# Mutating a minibinder against the ribonuclease P protein

The target is the protein component of ribonuclease P from Bacillota, part of the enzyme that trims precursor tRNAs. The binding site spans helices, strands and loops, combining tyrosines and valines with many positively charged lysines and arginines.

Target sequence: MDYRLDKTRRIINNNEYRLVYKHGKYEVGRLCVLYRMPVAKQKTRIGFVTGKKVGCAVERNRARRLMKEVYRLNQHQIREGYHIVIVGRGPLKDATYERAEKEILYLLRKSKLLV

Starting minibinder, 71 residues: EENLTPDEAFLEFNALGMELLARYQEAGGEDLSIFSSEDVEEVRRLAERALGGDLSGIPPEFVEFIRALLQ

Computed backbone of the complex, before any changes:
């Protein structure tokens, strides 16, 4: 119910997700896939998704929290003007913060999303 | 089976489909028989629930993989 991440920085509705999946570009990593779509003159917003291959509900929730925490602590480096979706892959369920951070920063850099 | 809304099924469909595409590419990108019938049928169910069998709402490159997978 209470969120640790500012709602103005989150993708909220499914139409926003659909647009990113349809029009965005993506980069595939071992732990996750990162989609991004340019949005002119808007603050960057992000969504986090996990599918069934990540694991049970508890494991999926942990994976989402892990991605969310990596993003939260690195937000200052993220370029404005994008809608971003990070999709957790199966191996993310067993990832440490350090491994997840390394990969997500790599994908952000490869996607040209770091300032 | 879960009672997903079409919007929830769309998110699950993309998550599962992209995971399988990533595995396919990691395995060399030539052999779809690496996937179980369970995985294929789950993709089929999610696509139907999310899209009604119409793949026009997803990227063309992803569509090609999904069509090949579901043959």
């Amino acid at each position: 119910m209470d969120y640790r991440l500012d709602k103005t920085r989150r993708i909220i509705n499914n139409n926003e997700y659909r647009l990113v999946y349809k029009h965005g570009k993506y980069e595939v990593g071992r732990l996750c896939v990162l989609y991004r779509m340019p949005v002119a003159k808007q603050k960057t917003r992000i969504g986090f998704v996990t599918g069934k291959k990540v694991g049970c509900a508890v494991e999926r929730n942990r994976a989402r929290r892990l991605m969310k925490e990596v993003y939260r602590l690195n937000q200052h480096q993220i370029r404005e003007g994008y809608h971003i979706v990070i999709v957790g892959r199966g191996p993310l369920k067993d990832a440490t913060y350090e491994r997840a951070e390394k990969e997500i920063l790599y994908l952000l850099r490869k996607s040209k999303l770091l300032v | 089976e879960e009672n997903l809304t079409p919007d929830e099924a769309f998110l699950e469909f993309n998550a599962l489909g992209m995971e399988l595409l990533a595995r396919y590419q990691e395995a060399g990108g030539e052999d779809l028989s690496i996937f179980s019938s369970e995985d294929v049928e789950e993709v089929r169910r999610l696509a139907e629930r999310a899209l009604g069998g119409d793949l026009s709402g997803i990227p063309p490159e992803f569509v090609e993989f999904i069509r090949a997978l579901l043959q």

All structures and binding effects described here are computed, not measured. Each mutant is made from the best design so far and compared with it. Residues belong to the binder unless marked as the target's.

## M18L/E42W

What does M18L/E42W do to binding? It is predicted to be harmful. In helix 1, M18 lies against target Y26 and V33, whereas leucine meets target Y35 instead. In helix 2, tryptophan rests on target K52 but cannot keep E42's salt bridge to it. Either loss could matter, and the pair is dropped.

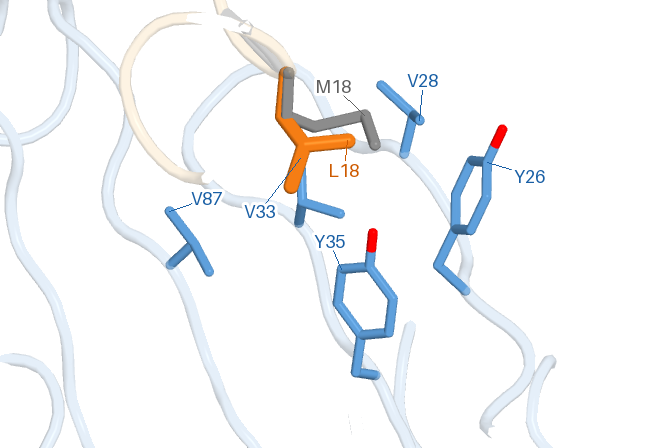
M18L near target Y26, V33 and Y35, with the old side chain gray, the new one orange and target residues blue. Only one of the repeated predictions is pictured each time, with dashes for its possible hydrogen bonds; the description keeps to bonds found in a majority of the models.

## D7T/A50E

How does D7T/A50E fare? Predicted binding is essentially unchanged. Threonine in helix 1 still touches target N14, but gives up D7's hydrogen bond to it and salt bridge to target R18. E50 in helix 2 pairs with that arginine instead, perhaps compensating, while E42 loses its bridge to target K52. Neither mutation is kept.

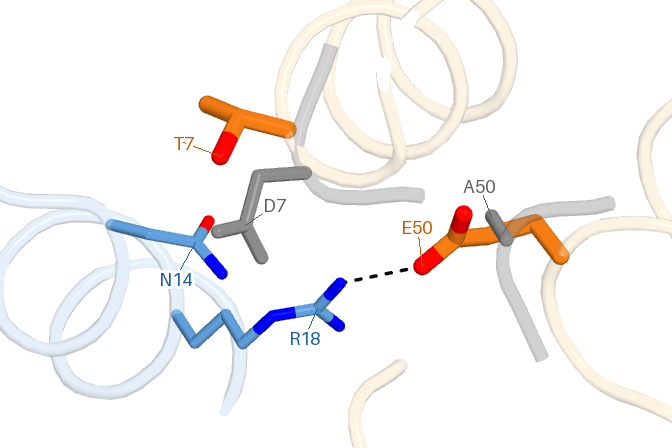
D7T and A50E beside target N14 and R18.

## A15L/E19R

What follows from A15L/E19R? It is predicted to destabilize the complex severely and is discarded. The mutant cannot be placed reliably, so only the old helix 1 contacts offer clues. A15 lies close to target V49, G51 and V87, where leucine may not fit. E19 pairs with target R89 and touches target K53, both likely to repel an arginine.

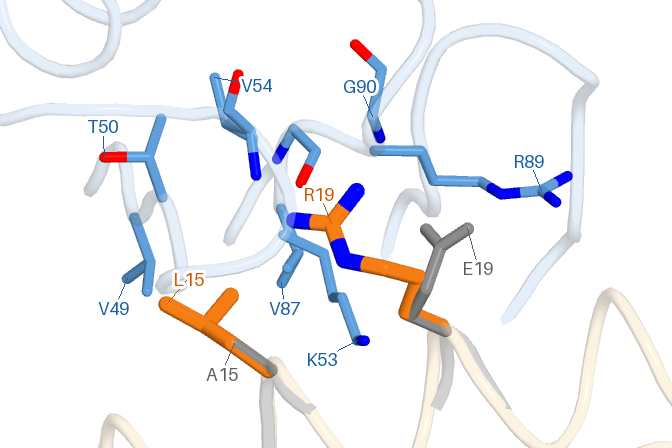
A15L/E19R laid onto the earlier pose, near target V49, K53, V87 and R89.

## P6D/E19A

And P6D/E19A? Predicted binding is greatly reduced, again without a trustworthy pose, and neither mutation stays. P6, early in helix 1, only grazes target R18. Alanine at 19 cannot make the salt bridge to target R89 or the hydrogen bond to target G90's backbone. Both mutants lacking E19 fare badly, which suggests it matters, although neither isolates it.

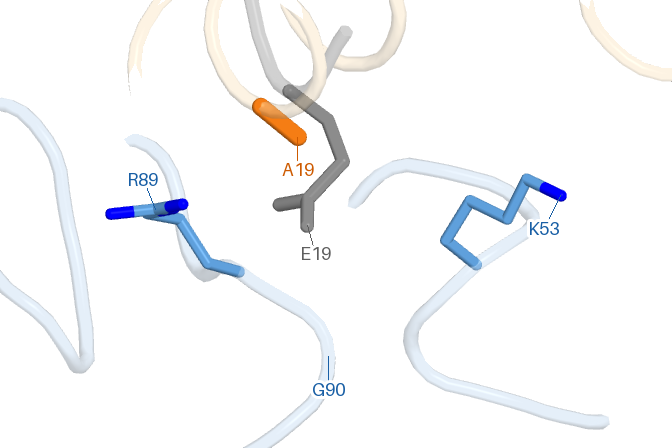
E19A with target K53, R89 and G90.

## L11N/P59N

How does L11N/P59N compare? It is predicted to be helpful, and both mutations carry forward. N11 in helix 1 has only light contacts where leucine leaned on target Y17. In the loop, P59 rested on target Y21, while asparagine hydrogen-bonds to target G24's backbone and meets target Y26. M18 also gains contact with target Y35, and L21 with target Y26. A hydrogen-bond donor, which proline lacks, may help seat this region.

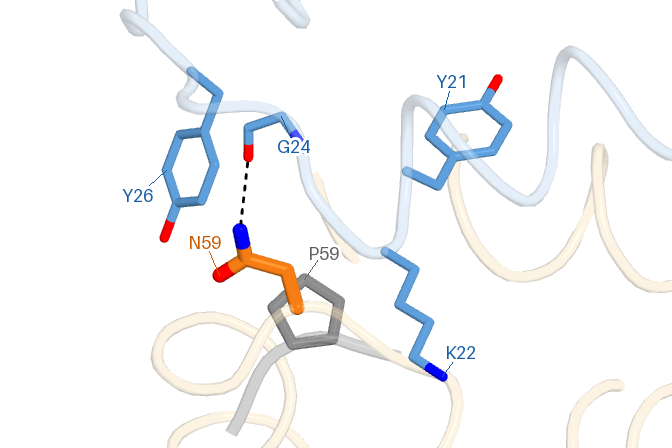
P59N among target Y21, K22, G24 and Y26.

## L21F/G57Q

What is the effect of L21F/G57Q? It is predicted to be harmless but brings no clear gain, so it is not adopted. Q57 in the loop hydrogen-bonds to target R18, and E12 gains a salt bridge to target R60. However, F21 in helix 1 only brushes target Y26, which leucine contacted more fully. These changes may cancel.

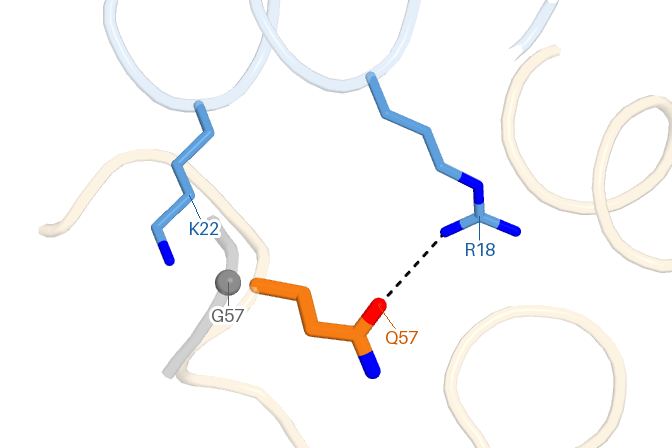
G57Q near target R18 and K22.

## L21F/V63A

What about L21F/V63A? This pair is predicted to stabilize the complex and joins the best design so far. Here F21 settles against target Y26, ring against ring. The backbones of N59 and target Y21 form a hydrogen bond, and E61 forms another with target Y26. Position 63 in helix 3 has no lasting target contact either way. A smaller side chain there might let its neighbors shift, but the contacts do not establish that.

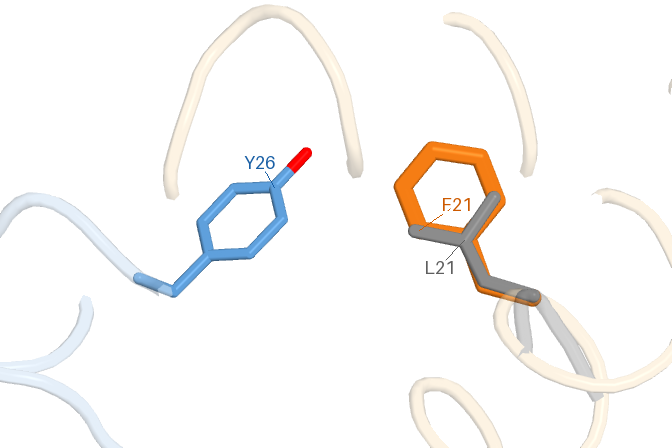
L21F beside target Y26.

## A50G/G57Q

Where does A50G/G57Q lead? Predicted binding is improved, and both mutations are retained. A50 and G57 only skimmed target R18. Now the G50 backbone and the Q57 side chain both hydrogen-bond to it, which suits an arginine's several donors. Q57 made this bond earlier without a net gain, so the benefit may depend on G50 or the other accumulated changes.

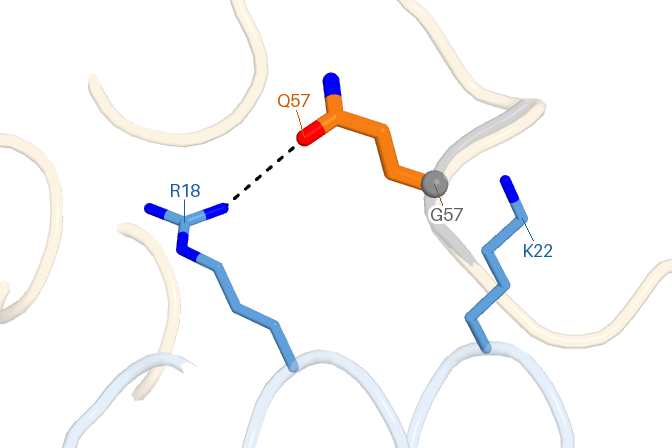
G57Q with target R18 and K22.

## A15Q/M18Y

How does the complex respond to A15Q/M18Y? The pair is predicted to be very harmful and is set aside. Q15 presses on target V49 and G51, while Y18 keeps target Y26 and Y35 but loses target V33. New polar contacts appear at N11 and E12, yet D7 loses its hydrogen bond to target N14, E12 the bridge it now has to target R60, and E19 its packing against target R89. The added bulk may displace helix 1.

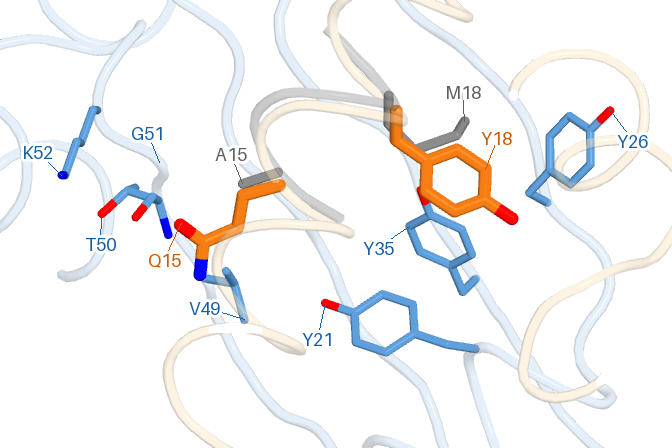
A15Q/M18Y near target Y26, Y35, V49 and G51.

## R23Q/N59S

What happens with R23Q/N59S? Predicted binding is about unchanged, so R23 and N59 remain. Glutamine in helix 1 removes a positive charge near target K53, but serine gives up N59's hydrogen bonds to target Y21 and G24. Target Y35 gains a hydrogen bond from binder N14 and loses contact with M18. Less repulsion may offset a looser loop.

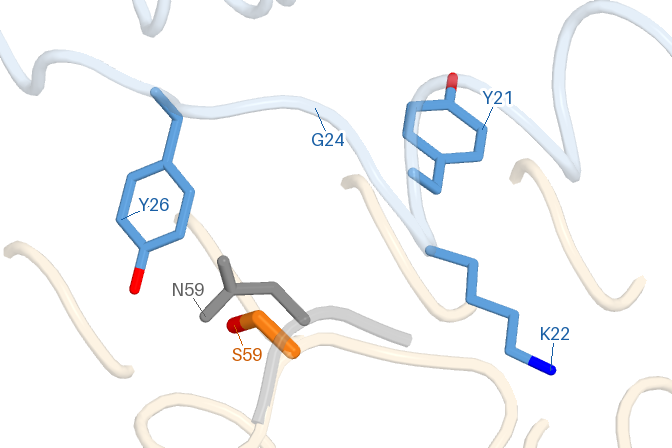
N59S beside target Y21, K22, G24 and Y26.

## E42Q/I58D

What does E42Q/I58D bring? It is predicted to destabilize the complex strongly and is not kept. Neutral Q42 loses the salt bridge to target K52. In the loop, I58 lightly touched target Y21 and K22, whereas aspartate just reaches target H23, possibly leaving a charge poorly accommodated. N11 and F62 gain packing, but D7, E12 and M18 each lose an interaction, suggesting a wider shift.

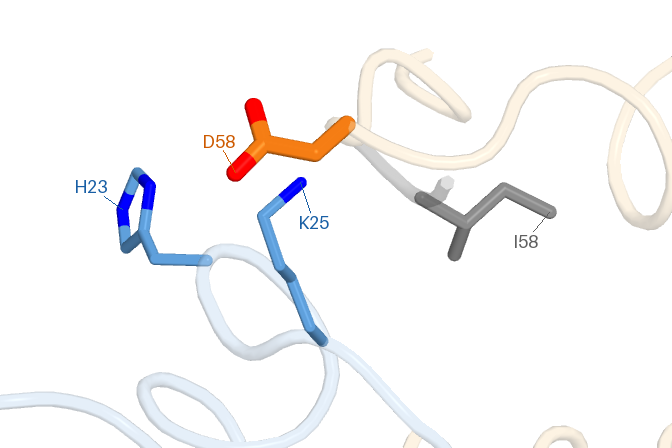
I58D near target H23 and K25, with the old binder laid onto the new pose.

## N14H/F62L

How does N14H/F62L turn out? It is predicted to be harmless, with no clear advantage, and is left behind. Histidine in helix 1 keeps the contact with target Y21 and adds packing and a hydrogen bond with target Y35, as a polar ring can. Position 62 in helix 3 stays marginal. E12 loses its bridge to target R60, which may balance the gain.

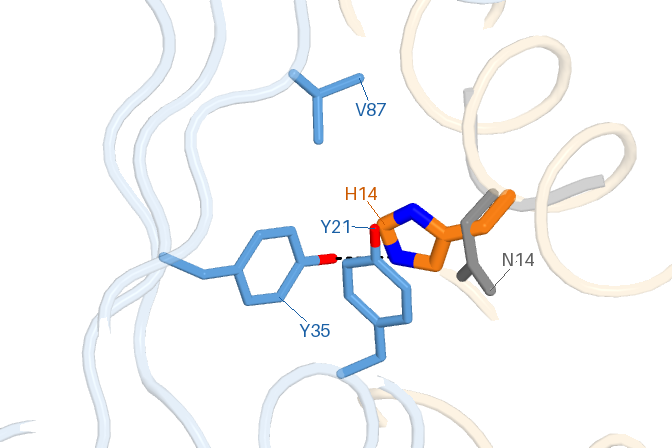
N14H with target Y21, Y35 and V87.

## L16E/M18Y

What comes of L16E/M18Y? Predicted binding is sharply reduced, and the mutant is dropped. L16 in helix 1 lay along target K52 and K53, while glutamate hydrogen-bonds to their backbones and touches target G51 and K52. Y18 retains methionine's partners, but E12's bridge to target R60 disappears. The contacts alone do not explain so large a fall.

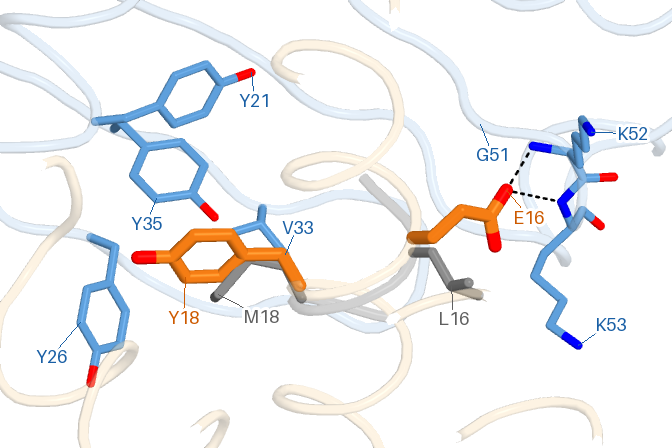
L16E/M18Y near target Y26, V33, Y35, K52 and K53.

## F10Y/M18Y

And how does F10Y/M18Y do? It is predicted to be very harmful, so F10 and M18 stay. Both helix 1 positions keep their partners: target R18 and Y21 for residue 10, and target Y26, V33 and Y35 for residue 18. Only E12's bridge to target R60 is lost, a loss N14H/F62L tolerated. Every mutant containing M18Y fares badly, so a rigid ring may fit less well than flexible methionine, although M18Y is never tested alone.

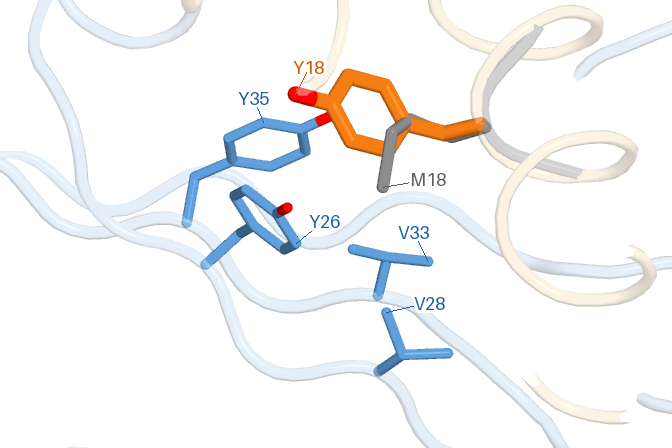
M18Y among target Y26, V28, V33 and Y35.

## N11W/E12Y

What does N11W/E12Y change? It is predicted to destabilize the complex and is not carried forward. W11 hydrogen-bonds to target N14 and rests on target Y17 and V49. Next to it in helix 1, Y12 trades the salt bridge with target R60 for contact with target G51. The extra aromatic surface may not repay the lost charge on so positive a site.

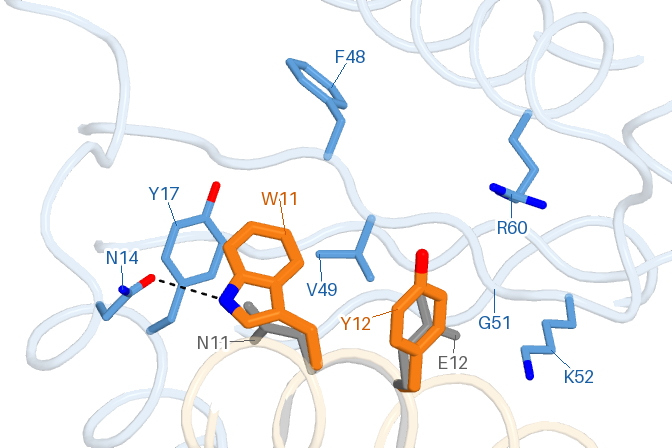
N11W/E12Y near target N14, Y17, V49, G51 and R60.

## N14Q/E26N

How does N14Q/E26N perform? Predicted binding is greatly reduced, and neither mutation is adopted. Q14 keeps target Y21 and adds a hydrogen bond to target Y35. Farther along helix 1, the shorter, neutral N26 loses the salt bridge to target R89. A22 also leaves that arginine, and E19 loses its hold on target K53 and G90, suggesting that this end of the helix loosens.

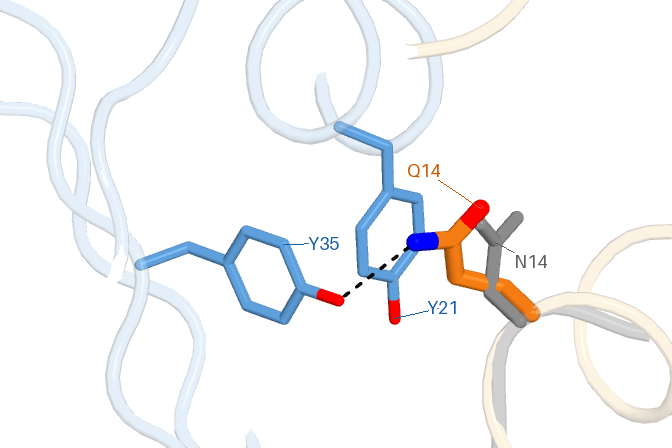
N14Q beside target Y21 and Y35.

## The resulting design

The best design overall carries L11N/L21F/A50G/G57Q/P59N/V63A. Its predicted binding is greatly improved over the start, and its interface is modelled with confidence.

Final sequence: EENLTPDEAFNEFNALGMELFARYQEAGGEDLSIFSSEDVEEVRRLAERGLGGDLSQINPEFAEFIRALLQ

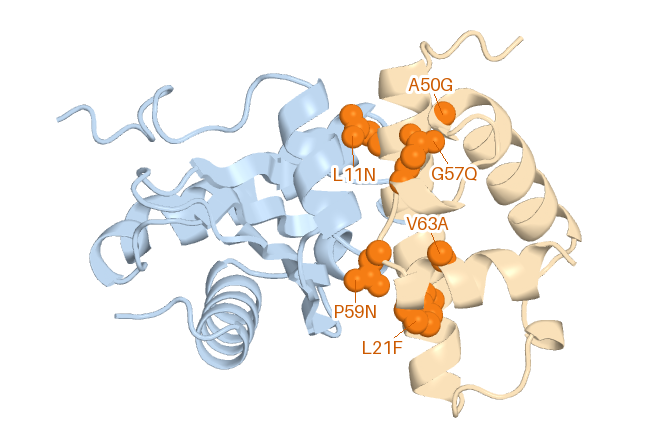
The final complex, with the target pale blue, the binder pale orange and side chains that differ from the start as orange spheres.

## What this target wants from a binder

The predictions favor acidic side chains facing the target's positive charges: D7 at target R18, E12 at target R60, E19 and E26 at target R89, D39 at target K53, and E42 at target K52. Helix 1 also supplies most of the packing, with aromatic F10 and polar N14 on target Y21, nonpolar L16 along target K52 and K53, flexible M18 among target Y26, V33 and Y35, and aromatic F21 on target Y26. Hydrogen bonds complete the modelled interface, from G50's backbone and Q57 to target R18, from N59 to the target backbone, and from E61 to target Y26.

Because the mutations come in pairs, individual effects remain inferences. The predictions nonetheless favor keeping position 15 small and avoiding tyrosine at 18, aspartate at 58, and loss of the acids at 19, 26 and 42. Added contacts alone do not ensure better predicted binding, especially when existing salt bridges are given up.